Designing a minibinder against a DUF309 domain protein

The target, a DUF309 domain-containing protein from Bacteriovoracales: MEESGEPQTARLSSSEAFKDSEDYLYAIDLVNQGYFWEAHAYLESLWNEHNRTDDFAILFKAIIKIAAGLLKLEMKQESAFKTHFDRCLELLNELNYEVFCGIEIEDLKVLVSHMLGESFESTPEFFIKLRL

The starting binder, 93 residues long: MKRLRVEDFESLEEAIEAMKEDYRELMDNFESEKEEAGGDEEALKELLEEYREKGREFERRYGKVMKSVPMELKRDPNLQSVKFDVYYLVYGH

Backbone model:
Amino acid sequence: MEESGEPQTARLSSSEAFKDSEDYLYAIDLVNQGYFWEAHAYLESLWNEHNRTDDFAILFKAIIKIAAGLLKLEMKQESAFKTHFDRCLELLNELNYEVFCGIEIEDLKVLVSHMLGESFESTPEFFIKLRL
Amino acid sequence: MKRLRVEDFESLEEAIEAMKEDYRELMDNFESEKEEAGGDEEALKELLEEYREKGREFERRYGKVMKSVPMELKRDPNLQSVKFDVYYLVYGH
Repeated sequence: MEESGEPQTARLSSSEAFKDSEDYLYAIDLVNQGYFWEAHAYLESLWNEHNRTDDFAILFKAIIKIAAGLLKLEMKQESAFKTHFDRCLELLNELNYEVFCGIEIEDLKVLVSHMLGESFESTPEFFIKLRL
Repeated sequence: MKRLRVEDFESLEEAIEAMKEDYRELMDNFESEKEEAGGDEEALKELLEEYREKGREFERRYGKVMKSVPMELKRDPNLQSVKFDVYYLVYGH
């Protein structure tokens, strides 16, 4: 699939290495700006670079589920939104860190849980904060 | 498997519309067959395996068209759903 135009990314060597990963930082920015297609492409590549097996891969998959869920919420597909966010929460619960790759894990879990418990008449703000 | 390119169409817009039409047909067929399977777990398992391969074929066929979609169109939820729904077929849950 090299000629498909999918991004080529490098795995992260440590949690602190996120600051130097332009691919990871861009993916988070893309989610926060609603470019879920492109965010998915970068996060999937990162997930594969970690062989889908470590805590980095768990985080990347969780963020992919955030992107998928936010897309479904924009499309007013509440059931699909909740399915994706439920999966996201399950993945985040496997991460036993205060901060991982710049993300305050418990704060993100609280935000995800809050959105699962609410009914929205308009699209709520959702923003993944990075602690640089 | 034939990889389609934007040059194989009269315009980028036509390439994107062809992809969206094939996506709709793929998903409509999937949902129809899923309803026909009902609660039969073995039939559903076979269907998911079949549609995993059909999703992979879609990705192979439209990969270059997907690459050619400009960034401003990638914000459109209806176009973004092609990427995410086909991904779900291939990689499932």

The site was a largely helical target surface, with aromatic Tyr35, Phe36, Trp37 and His40, nonpolar Ala68, Leu71 and Met75, and charged Glu38, Glu44 and Lys72. The starting binder met it mainly through its third helix (Met71, Lys74, Arg75) and its fourth (including Pro77, Gln80, Lys83, Phe84, Asp85 and Tyr87). All structures and binding changes here were computed by a model, and none was measured.

1. Lys64→Pro + Leu73→Arg changed the binder's second and third helices, at positions with no steady target contact. Set against the starting design, the mutant's predicted affinity came out far ahead, and both mutations were carried forward. Neither new residue held a contact either. Elsewhere, binder Lys74 gained packing on target Tyr35 and Glu38, and Phe84 on target Trp37, while binder Met66 and Lys67 lost their contacts and Met71 left target Glu38. The effect was presumably indirect, perhaps a reseating of the helices, and cannot be assigned to either mutation alone.

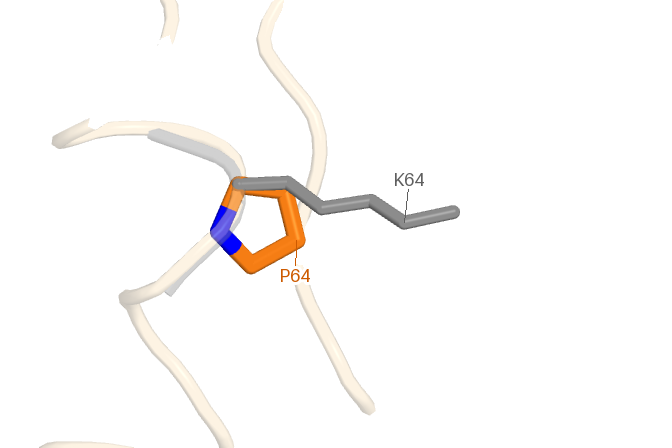
Lys64→Pro, with the old side chain gray and the new one orange; target residues, blue in the close-ups, are too distant to appear here. The close-ups each come from a single predicted structure, whose polar contacts are dashed; the text follows the consensus of the predictions, so the two can differ.

2. Phe84→Tyr added a hydroxyl to a fourth-helix ring that lay against target Phe36, Trp37, His40, Ala68 and Leu71. The mutant was expected to fall short of the best design so far in binding and was set aside. Tyr84 hydrogen-bonded to the backbone of target Phe36 and reached Ile64 and Ala67, but left Trp37. The pose shifted, and binder Arg75 lost its hydrogen bond to target Gln33. This mostly nonpolar pocket apparently accepted the hydroxyl only at a cost to neighboring contacts.

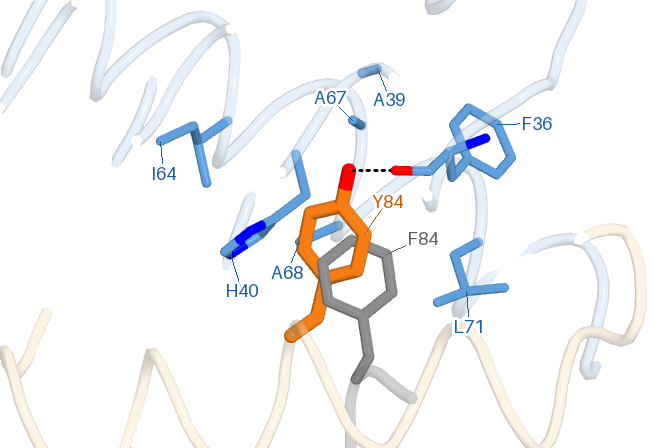
Phe84→Tyr among target Phe36, His40, Ile64, Ala67, Ala68 and Leu71.

3. Gln80→Phe + Lys83→Asp altered the fourth helix. Gln80 had hydrogen-bonded to the backbone of target Gly34, Phe36 and Trp37 while resting against Tyr35, Phe36, Trp37 and Leu71; Lys83 had touched Trp37. The pair likely made a far looser binder than the best design so far and was dropped. The model could not place this mutant reliably. A phenyl ring cannot replace an amide's hydrogen bonds, a plausible cause, although Asp83 may have contributed.

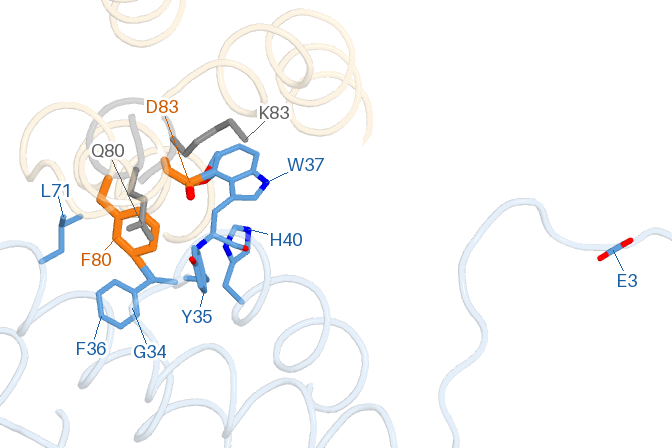
Gln80→Phe + Lys83→Asp near target Gly34, Tyr35, Phe36, Trp37 and His40.

4. Arg75→Met + Gln80→Arg replaced both binder residues that bonded to the target backbone between Gln33 and Trp37. Arg75, in the third helix, had bonded to Gln33 and leaned on Tyr35. Scored against the target, the mutant showed a large predicted loss in affinity and was not kept. No trustworthy pose emerged. Methionine lacks arginine's hydrogen-bond donors, while arginine is longer than glutamine and lacks its acceptor oxygen, so either change could have been responsible.

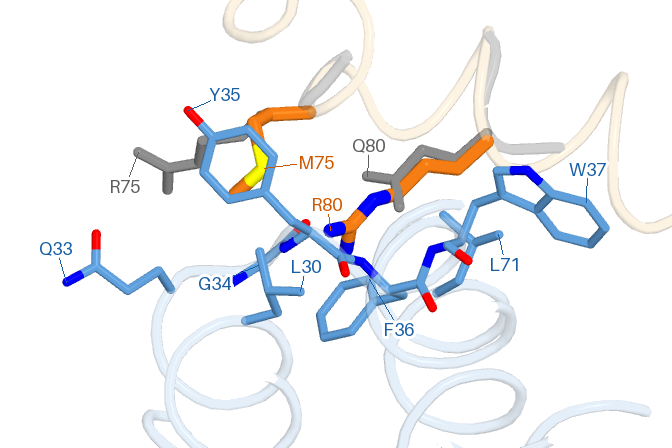
Arg75→Met + Gln80→Arg, laid onto the earlier pose beside target Gln33 through Trp37.

5. Lys74→Met + Arg75→His removed neighboring positive charges from the third helix. Lys74 had touched target Tyr35 and formed a salt bridge with Glu38; Arg75 had engaged Gln33 and Tyr35. The model suggested a binder far less potent than the best design so far, and the pair was discarded. His75 kept the backbone bond to Gln33 and contacted Gly34 and Tyr35, but Met74 only grazed Tyr35. Losing the lysine's hold on Glu38 may have mattered, though the mutations were not separated.

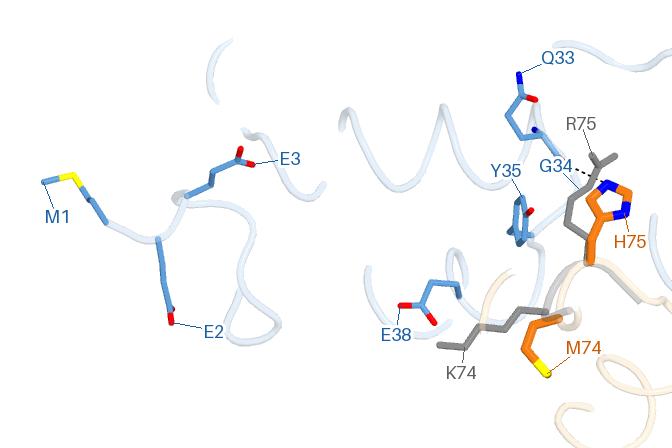
Lys74→Met + Arg75→His facing target Gln33, Gly34, Tyr35 and Glu38.

6. Asn78→Trp enlarged a fourth-helix residue that had only brushed target Met75. Adding it was predicted to make binding much weaker, so Asn78 stayed. The tryptophan did settle against Met75, and the contacts do not explain the loss.

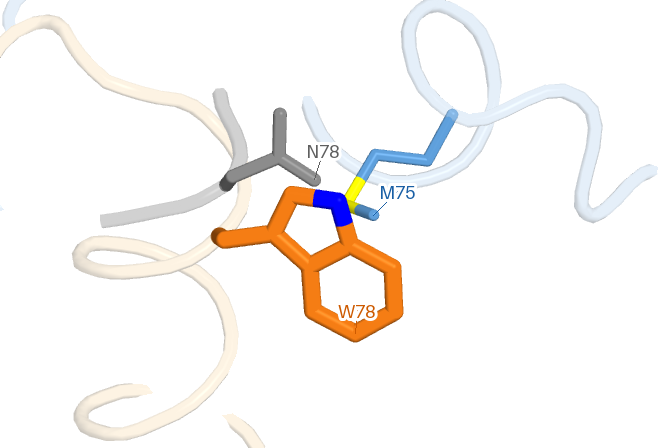
Asn78→Trp beside target Met75.

7. Lys83→Gln put a neutral amide where the binder's lysine had rested on target Trp37. Against the best design so far, predicted affinity came out ahead, and the mutation was carried forward. Gln83 kept the Trp37 contact, and binder Met71 regained its packing on target Glu38. Glutamine may have covered the ring without bringing along a charge that had no steady partner, although the contacts changed little.

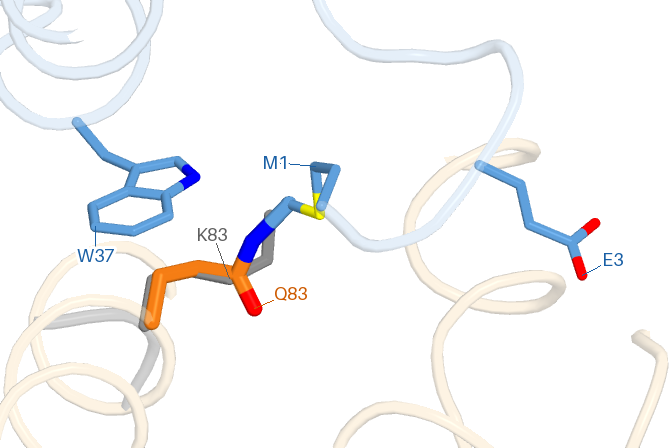
Lys83→Gln near target Met1, Glu3 and Trp37.

8. Pro77→Val changed a residue at the start of the fourth helix that touched target Met75. This mutant was expected to bind less well than the best design so far, and proline was retained. Val77 reached target Leu71, Glu74 and Met75, and binder Ser81 also met Met75, but binder His93 lost target Trp47. Proline suits the first turn of a helix, and its rigidity may have been worth more than the extra packing.

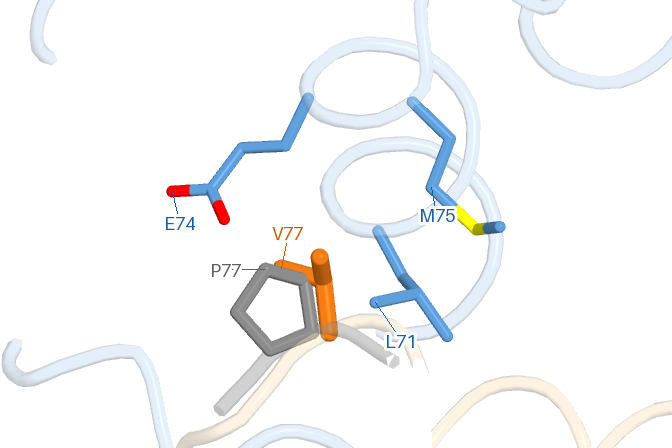
Pro77→Val against target Leu71, Glu74 and Met75.

9. Gln80→Leu substituted a hydrocarbon of similar size for the binder amide that bonded to the backbone of target Gly34, Phe36 and Trp37. It likely made a much looser binder and was left out. The model found no dependable binding arrangement. As a lone mutation, it pointed to Gln80 itself: filling the space was apparently not enough when the target's backbone groups needed polar partners.

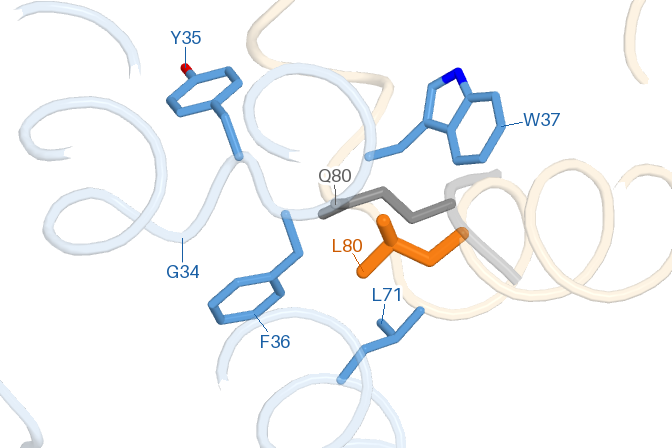
Gln80→Leu, laid onto the earlier pose among target Gly34, Tyr35, Phe36, Trp37 and Leu71.

10. Arg75→Asn + Gln80→Glu kept both binder positions polar. In the best design so far, Arg75 bonded to the backbone of target Gln33 and Gly34, touched Tyr35 and paired with target Glu74, while Gln80 held its backbone bonds. The computed result was a large loss in affinity, and neither mutation was kept. The mutant's placement was uncertain. Glutamate has glutamine's shape but cannot donate a hydrogen bond when charged, and asparagine lacks arginine's reach; both may have hurt.

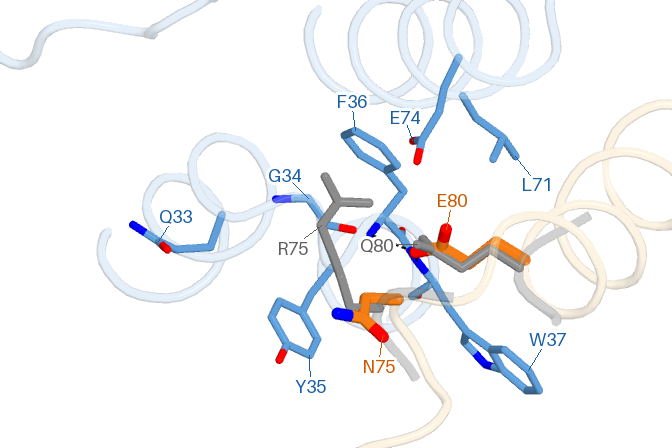
Arg75→Asn + Gln80→Glu near target Gln33 through Trp37, Leu71 and Glu74.

11. Met71→Arg + Arg75→Tyr altered the third helix, where Met71 had lain on target Tyr35 and Glu38, and Arg75 had bonded to Gln33 and Gly34. The pair was modelled as binding far less potently than the best design so far and was dropped. Arg71 hydrogen-bonded to target Tyr26 and paired with Glu38, but binder Lys74 lost Glu38, and Tyr75 retained only the Tyr35 contact. The new salt bridge seems merely to have replaced an old one, while the arginine's bonds at position 75 were forfeited.

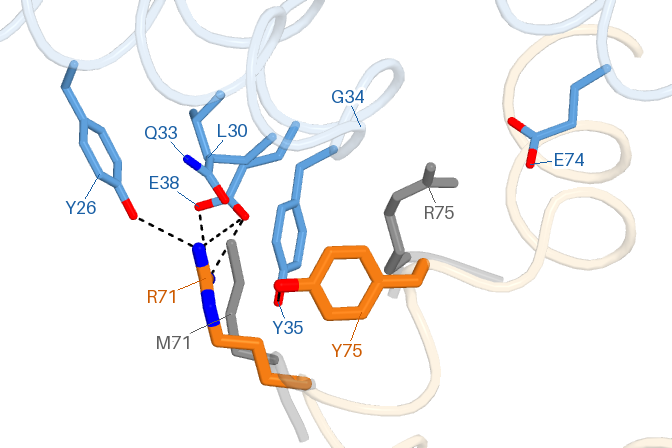
Met71→Arg + Arg75→Tyr near target Tyr26, Gln33, Gly34, Tyr35 and Glu38.

12. Gln83→Val + Phe84→Ser shortened the binder residue on target Trp37 and its neighbor in the pocket lined by Phe36, His40, Ala68 and Leu71. Adding them was predicted to weaken binding greatly, and they were not adopted. No convincing complex was obtained. Serine would leave the pocket largely empty, a likely cause, though valine's share is unknown.

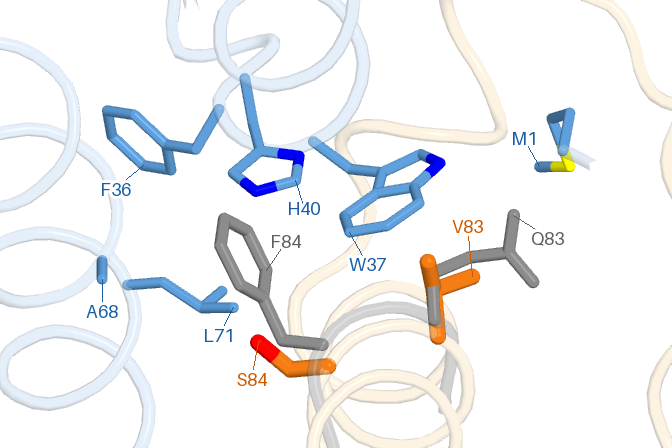
Gln83→Val + Phe84→Ser, laid onto the earlier pose by target Phe36, Trp37, His40, Ala68 and Leu71.

13. Met71→Phe + Ser81→Leu changed a third-helix residue on target Tyr35 and Glu38, and a fourth-helix residue that scarcely reached target Leu71 and Met75. Predicted affinity came out ahead of the best design so far, and both were carried forward. Phe71 lay against target Met1 and Tyr35, and Leu81 against Lys72 and Met75. Binder Pro77 gained contact with target Glu74, while binder Lys74 still touched Glu38 but lost the salt bridge. Added nonpolar packing probably outweighed that loss, though neither mutation can be credited alone.

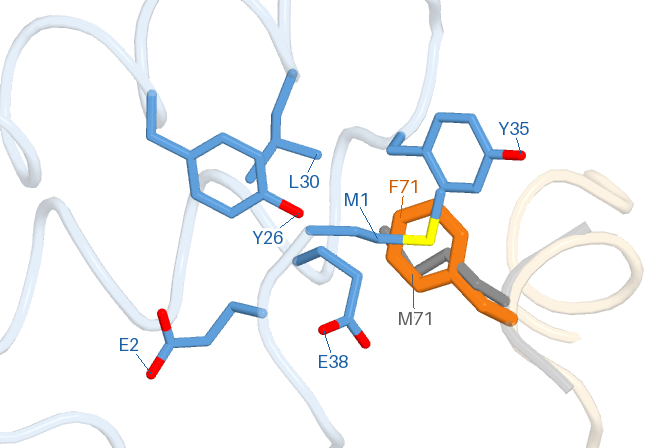
Met71→Phe near target Met1, Tyr26, Leu30, Tyr35 and Glu38.

14. Phe71→Pro + Gln83→Leu replaced the binder's ring on target Met1 and Tyr35 and its amide on Trp37. The mutant was expected to fall short of the best design so far in binding and was passed over. Leu83 still touched Trp37, but Pro71 hardly reached Tyr35. Lost packing at position 71 is a reasonable explanation, without ruling out a cost from leucine.

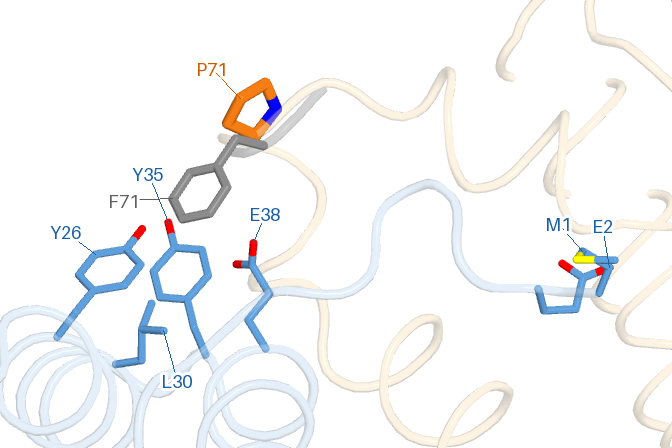
Phe71→Pro near target Met1, Tyr26, Leu30, Tyr35 and Glu38.

15. Arg75→Glu reversed the charge of the binder residue that bonded to the backbone of target Gln33 and touched Gly34 and Tyr35. It likely made a looser binder than the best design so far, so arginine remained. Glu75 kept only the Tyr35 contact, although binder Lys74 recovered its salt bridge with Glu38. A carboxylate cannot donate to a backbone carbonyl, which probably contributed to the loss.

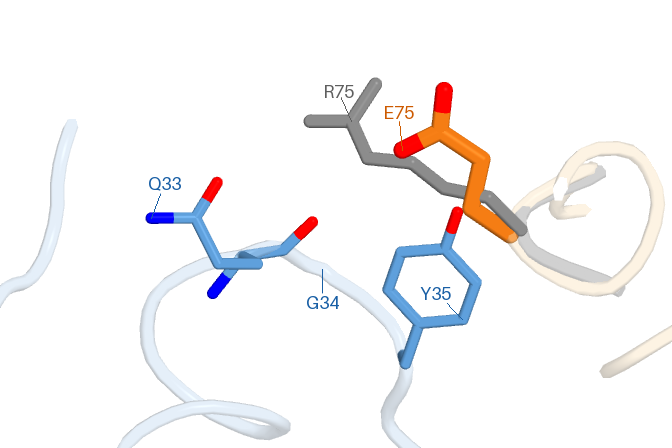
Arg75→Glu beside target Gln33, Gly34 and Tyr35.

16. Gln80→Tyr + Gln83→Trp put large aromatics in place of the binder glutamines that held the target's Gly34–Trp37 backbone and the Trp37 side chain. The mutant scored as a large predicted loss in affinity and was not kept. Its position on the target could not be established. Crowding and the loss of Gln80's hydrogen bonds were both plausible causes.

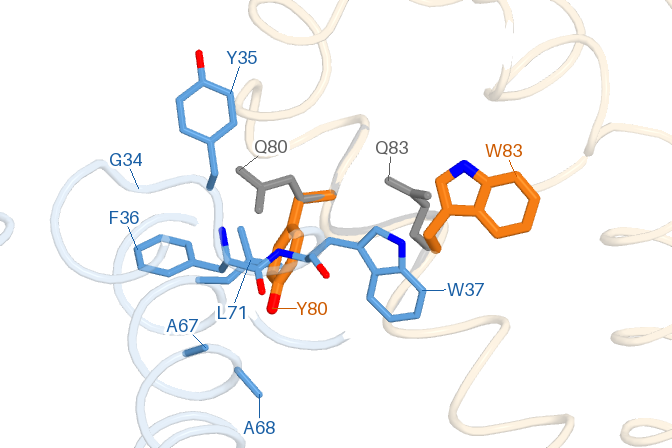
Gln80→Tyr + Gln83→Trp, laid onto the earlier pose near target Gly34 through Trp37, Ala68 and Leu71.

The best design overall was mutant 13, carrying Lys64→Pro + Met71→Phe + Leu73→Arg + Ser81→Leu + Lys83→Gln. It was predicted to bind far better than the starting design, with a confidently modelled interface.

Its sequence: MKRLRVEDFESLEEAIEAMKEDYRELMDNFESEKEEAGGDEEALKELLEEYREKGREFERRYGPVMKSVPFERKRDPNLQLVQFDVYYLVYGH

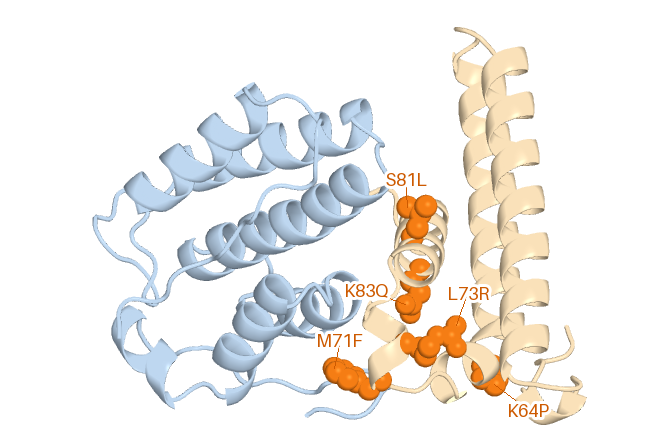
The final complex, with the target pale blue, the binder pale orange and the side chains that differ from the start shown as orange spheres.

For this target, the predictions favored a binder that satisfied the backbone from Gln33 to Trp37 and covered the nonpolar surface beside it. At the center, they favored glutamine at binder position 80 for its hydrogen bonds and phenylalanine at 84 for the pocket formed by target Phe36, Trp37, His40, Ala68 and Leu71. Arginine was preferred at 75, reaching the Gln33 backbone, along with proline at 77 and neutral glutamine at 83. Lys74 stayed beside target Tyr35 and Glu38. Nonpolar Phe71 and Leu81 were favored as a pair, as were Pro64 and Arg73 outside the contact surface. Binder Asp85 paired with target Lys72, Tyr87 bonded to Glu44, and His93 met Trp47 and Lys61, but these positions were never varied.

The predictions argued against replacing Gln80 or Arg75, adding a hydroxyl at 84, or placing tryptophan at 78, and probably against shrinking the side chains at 71 or 84. They did not reliably reward extra contacts, especially when these displaced existing ones.